Client: The target is a plasmid stabilization system protein from Planctomycetota.

Target sequence: MDERPFWFHPDASAEVLVAHDRYGEVTFKLAERFQDELERSRQTITRGPQVWPEYLYGTQRYLLKGFPYFIVYRAVPDRIEIIAVAHERQRPGYWADRTVS

Starting nanobody: QVQLVESGGGLVQSGDSLRLSCTASGRSIYLYNVGWYRQAPGKRRELVADITWYDNTKYADSVKGRFTISRDNTKDTVYLQMNSLKPEDTAVYYCNARRIGTDESYWGKGTQVTVSS

Consultant: All structures and binding effects here are computed, not measured in a laboratory.

Client: Numbering sequentially along each chain, what about nanobody mutations Y30→R, L31→I and N56→V? In CDR1, Y30 touches target H20 and Q35 and hydrogen-bonds to E39, while L31 touches L17 and H20. In CDR2, N56 grazes target F6.

Consultant: The predicted effect is strongly negative. R30 forms salt bridges with target E32, D36 and E39, but leaves H20, and binder W53 loses target S13. The new charge pairs apparently cannot compensate, though no mutation is isolated.

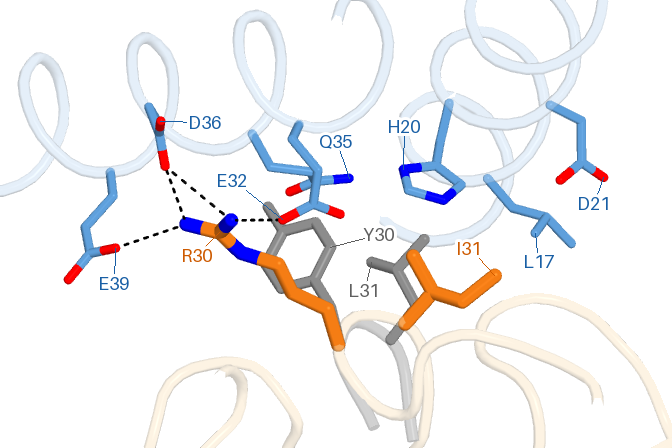
Y30→R and L31→I near target L17, H20, E32, D36 and E39, with old side chains gray, new ones orange and target residues blue. These views use one predicted model apiece and draw its polar contacts as dashes; a bond that most other predictions lack is treated as absent in the text.

Client: And V34→I with I100→V? V34 in CDR1 has no steady contact; I100 in CDR3 touches target S13 and L17.

Consultant: Here the predicted effect is positive, making this the running best. I34 stays off the target and V100 keeps only S13. Binder L31 gains target V16, and Y54 hydrogen-bonds to the target's F8 backbone, although Y30 loses E39. The loops may settle better, through either mutation.

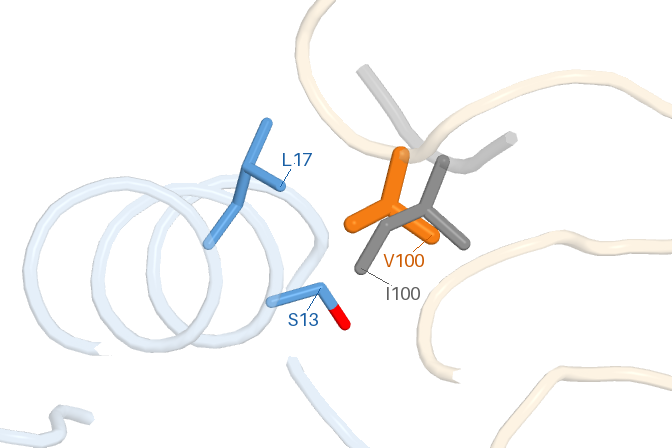
I100→V beside target S13 and L17.

Client: What about V100→M, where valine touches target S13?

Consultant: Its predicted effect is strongly negative. Methionine still touches S13 and binder Y30 regains its bond to target E39, but L31 loses target V16. A long side chain may disturb the neighboring fit.

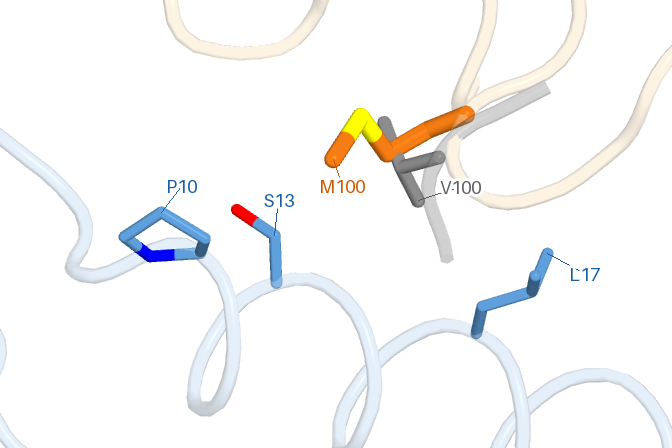
V100→M near target P10, S13 and L17.

Client: Y54→F with V100→F? Y54 in CDR2 lies against target F6, W7 and F8, bonding to F8's backbone; V100 touches S13.

Consultant: The pair has a strongly negative predicted effect. No reliable binding arrangement emerges, so the lost hydroxyl and added bulk are only suspects.

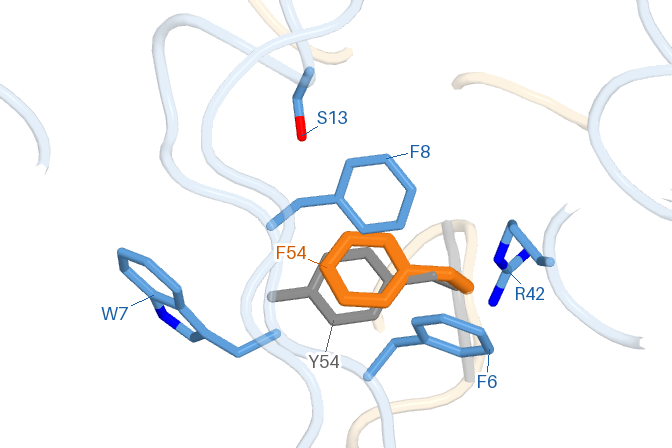
Y54→F laid onto the earlier design's pose, near target F6, W7 and F8.

Client: How does R99→V fare? This CDR3 arginine rests on target L17 and forms a salt bridge with D21.

Consultant: It comes out negative in the predictions. Valine only brushes L17 and cannot pair with D21, suggesting that arginine's reach and charge both help.

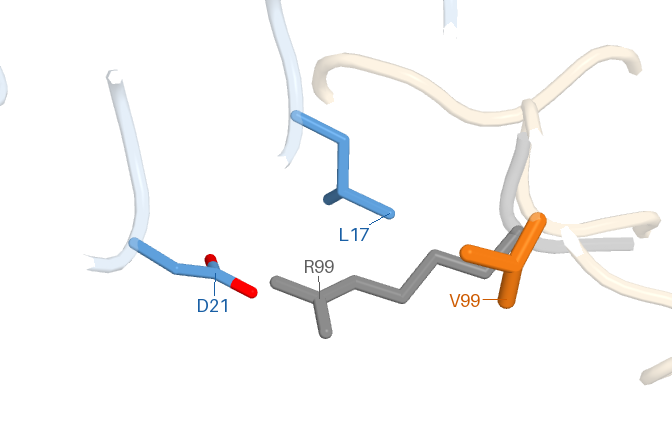
R99→V beside target L17 and D21.

Client: Take Y54→L, R99→E and V100→N. The old residues touch the target's F6–F8 strand, L17 and D21, and S13, respectively.

Consultant: Together their predicted effect is strongly negative, leaving the complex uncertain. Glutamate might repel target D21, but the other mutations could also be responsible.

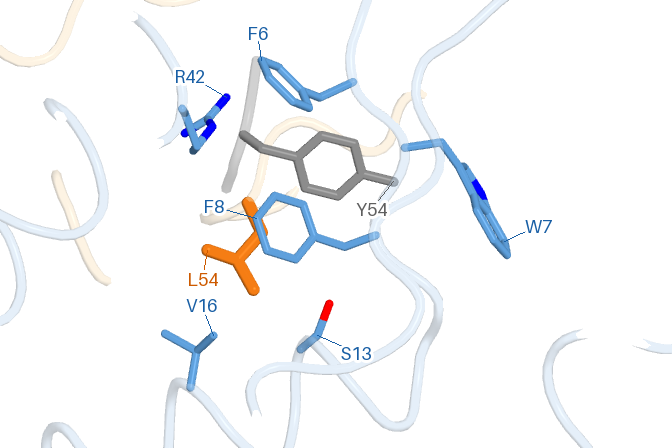
Y54→L near target F6, W7, F8 and R42.

Client: What of Y30→W, L31→R and Y54→A? Y30 touches target H20 and Q35; L31 touches V16, L17 and H20; Y54 covers the strand.

Consultant: The prediction is strongly negative. W30 adds target V16 and E39, but A54 retains only F8. R31 pairs with target D21, while binder R99 loses both D21 and L17. Competing arginines and reduced strand packing could each contribute.

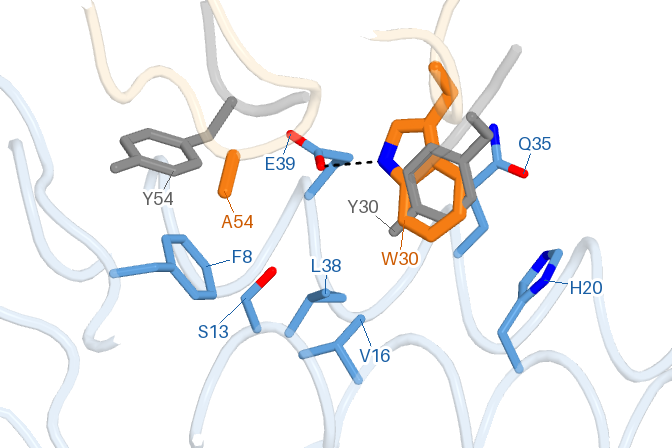
Y30→W and Y54→A near target F8, V16, H20, Q35 and E39.

Client: Suppose we combine Y30→R, Y54→F and R99→Q? Y30 meets target H20 and Q35, Y54 the strand, and R99 both L17 and D21.

Consultant: That gives a strongly negative predicted effect. R30 trades its packing for a salt bridge with target D36, F54 loses W7 and the F8 hydrogen bond, and Q99 loses D21. Binder W53 also leaves target S13. These losses probably add up.

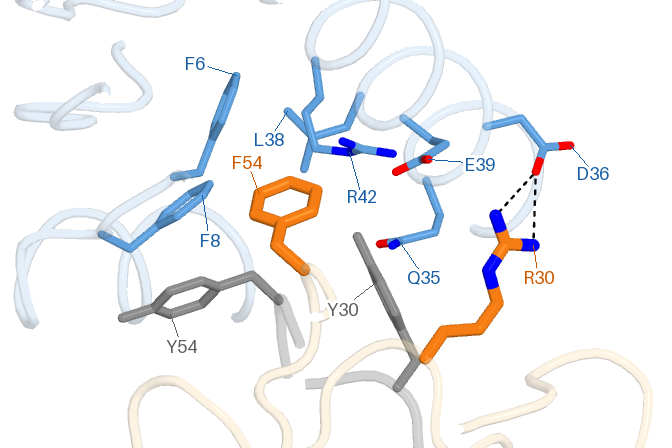
Y54→F and Y30→R near target F6, F8, D36 and R42.

Client: And Y30→E, L31→W and V100→T? Y30 lies against target H20 and Q35, L31 against V16, L17 and H20, and V100 against S13.

Consultant: The effect is predicted to be strongly negative, with no dependable placement of the nanobody. Glutamate near the target's acidic residues or crowding by tryptophan might explain it.

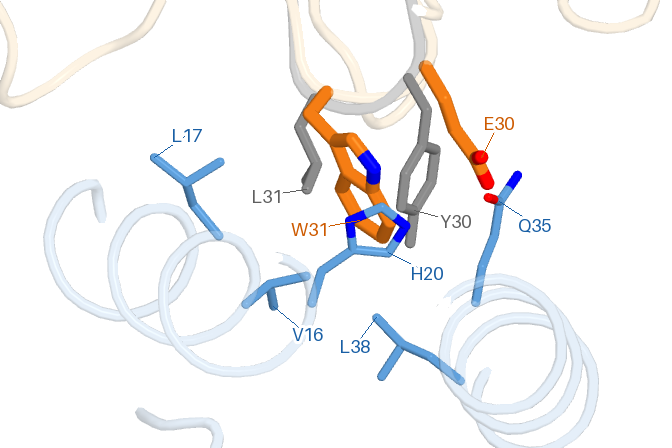
L31→W and Y30→E laid onto the earlier design's pose, near target V16, L17, H20 and Q35.

Client: L31→T with R99→H? Both old residues touch target L17; L31 also meets V16 and H20, and R99 pairs with D21.

Consultant: This mutant's predicted effect is strongly negative, and its position on the target is unresolved. Threonine offers less hydrophobic surface and histidine is mostly uncharged, so either could weaken the fit.

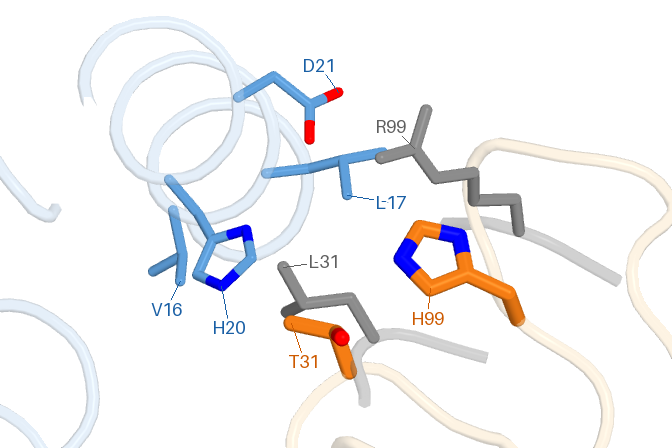
L31→T and R99→H near target V16, L17, H20 and D21.

Client: What does Y54→F do alone? The tyrosine packs against target F6, W7 and F8 and bonds to F8's backbone.

Consultant: On its own, the predicted effect is negative. Phenylalanine keeps the packing but loses the hydrogen bond, which suggests the hydroxyl contributes beyond the ring.

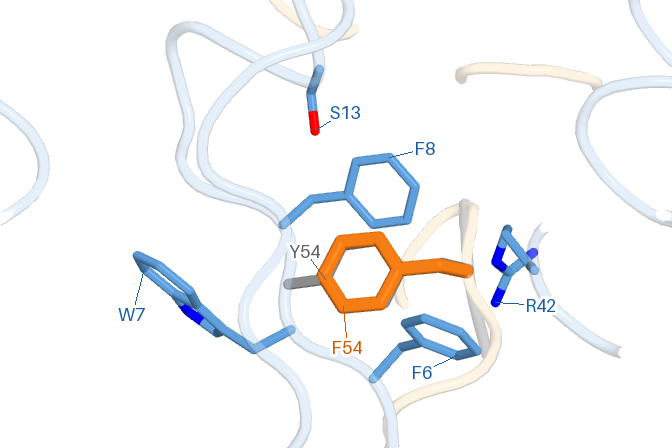
Y54→F near target F6, W7, F8 and R42.

Client: And Y54→K, replacing that same tyrosine on the target strand?

Consultant: Strongly negative, the predictions say, with no convincing complex. A flexible, charged chain probably suits this aromatic surface poorly, especially near target R42.

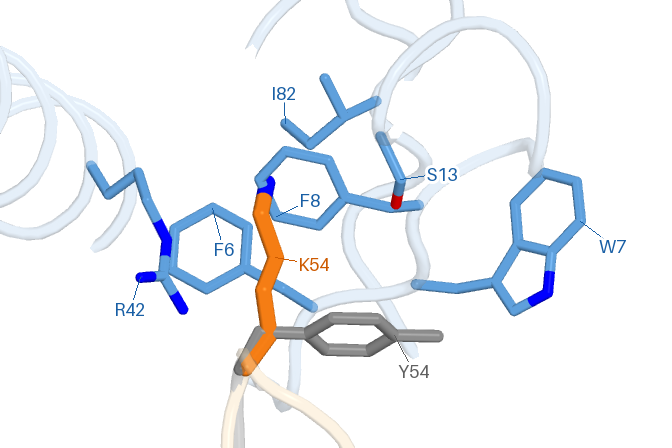
Y54→K laid onto the earlier design's pose, near target F6, W7, F8 and R42.

Client: How about Y30→W alone, where tyrosine touches target H20 and Q35?

Consultant: The predicted effect is positive, and the mutation joins the running best. Tryptophan keeps both contacts, adds target V16, L38 and E39, and hydrogen-bonds to E39. Its broader ring likely spans the two helices better while still supplying a hydrogen-bond donor.

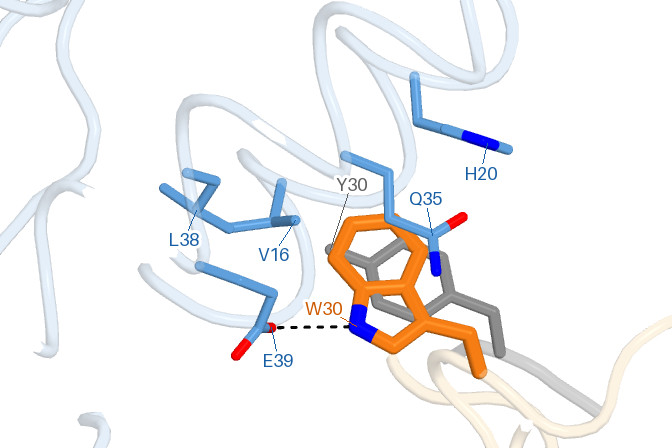
Y30→W among target V16, H20, Q35, L38 and E39.

Client: Consider L31→F, R99→Y and G101→R. L31 touches target V16, L17 and H20; R99 meets L17 and D21; G101 in CDR3 grazes A14.

Consultant: For these, the predicted effect is strongly negative. Without a trustworthy structure, crowding along the helix and loss of the salt bridge remain guesses.

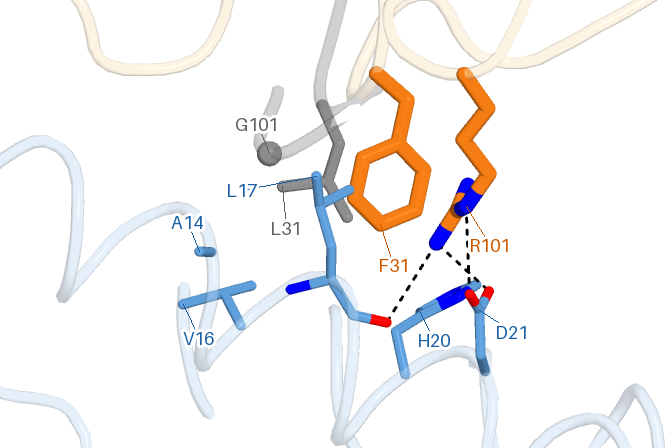
L31→F and G101→R near target A14, L17, H20 and D21.

Client: D55→G? This CDR2 aspartate has no steady target contact.

Consultant: The predicted effect is about neutral, so the running best keeps D55. Glycine makes no lasting contact either, consistent with a position that contributes little directly.

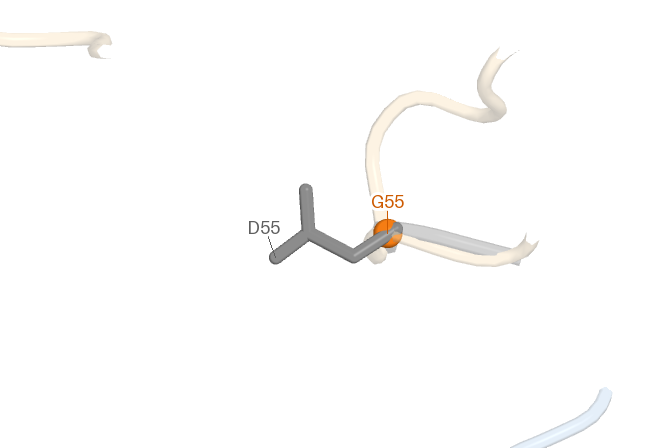
D55→G, with no target residue close enough to be drawn.

Client: What if D55→G comes with N56→D and G101→A? D55 is off the target, N56 brushes target F6, and G101 brushes A14.

Consultant: Combined, they have a positive predicted effect, and all enter the running best. G55 stays clear and D56 still skims F6, while A101 now packs against A14. Its methyl group may fill a small gap, but N56→D or the combination could also account for the gain.

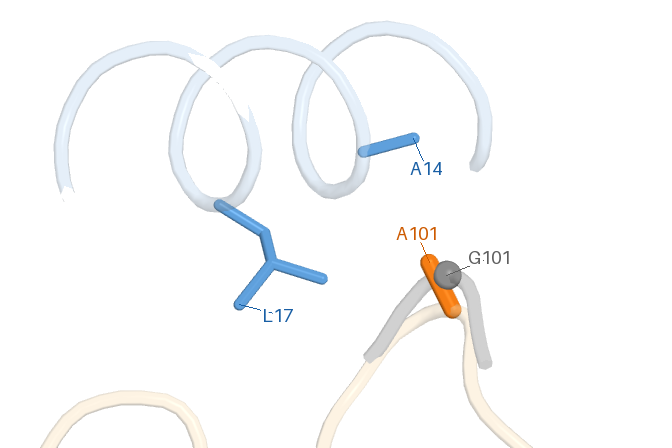
G101→A near target A14 and L17.

Client: And Y54→R? The tyrosine covers target F6, W7 and F8, and its backbone now bonds to target R42.

Consultant: A strongly negative effect is predicted, and no credible binding mode emerges. As with lysine, losing the ring and adding positive charge near R42 probably suits this site badly.

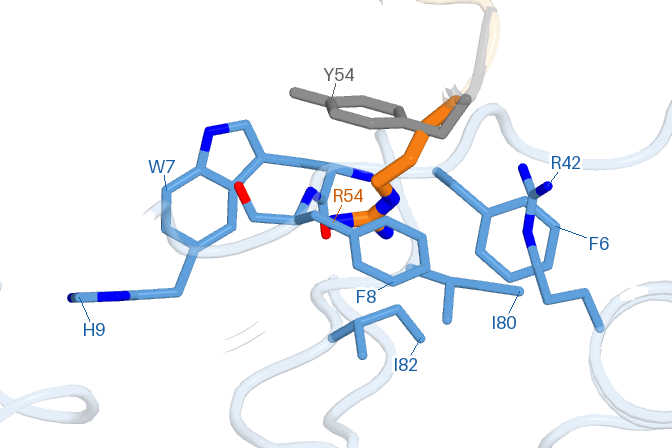
Y54→R laid onto the earlier design's pose, near target F6, W7, F8 and R42.

Client: Which design is best overall?

Consultant: The one carrying Y30→W, V34→I, D55→G, N56→D, I100→V and G101→A. Its predicted effect relative to the start is strongly positive, with a confidently modelled interface.

Final sequence: QVQLVESGGGLVQSGDSLRLSCTASGRSIWLYNIGWYRQAPGKRRELVADITWYGDTKYADSVKGRFTISRDNTKDTVYLQMNSLKPEDTAVYYCNARRVATDESYWGKGTQVTVSS

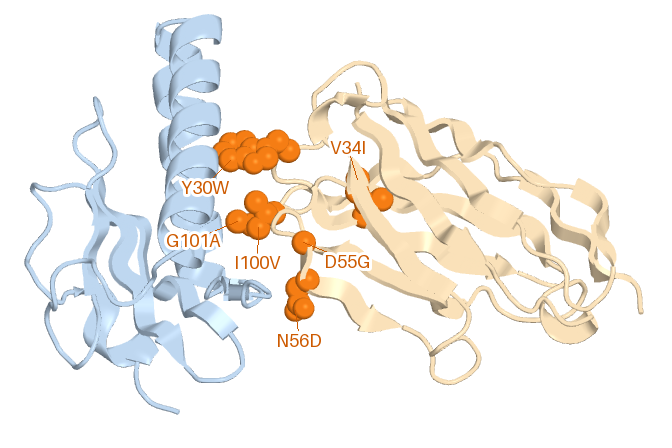
The whole final complex, target pale blue and binder pale orange, with side chains that differ from the start as orange spheres.

Client: What does this target want from a binder?

Consultant: The predictions favor aromatic packing supported by hydrogen bonds. Binder position 30 suits tryptophan, spanning the target's helices and bonding to E39. Position 54 suits tyrosine against the target's F6–F8 strand. Binder W53, never varied, touches target F8, V16 and L38 and bonds to S13. Leucine at 31 covers target V16, L17 and H20, though its replacements appear only in combinations.

In CDR3, they favor arginine at 99 for target L17 and D21, compact valine at 100 against S13, and possibly alanine at 101 against A14. They argue against positive charge or a lost hydroxyl at 54, a short uncharged residue at 99, methionine at 100 and, less certainly, trading aromatic packing at 30 for salt bridges.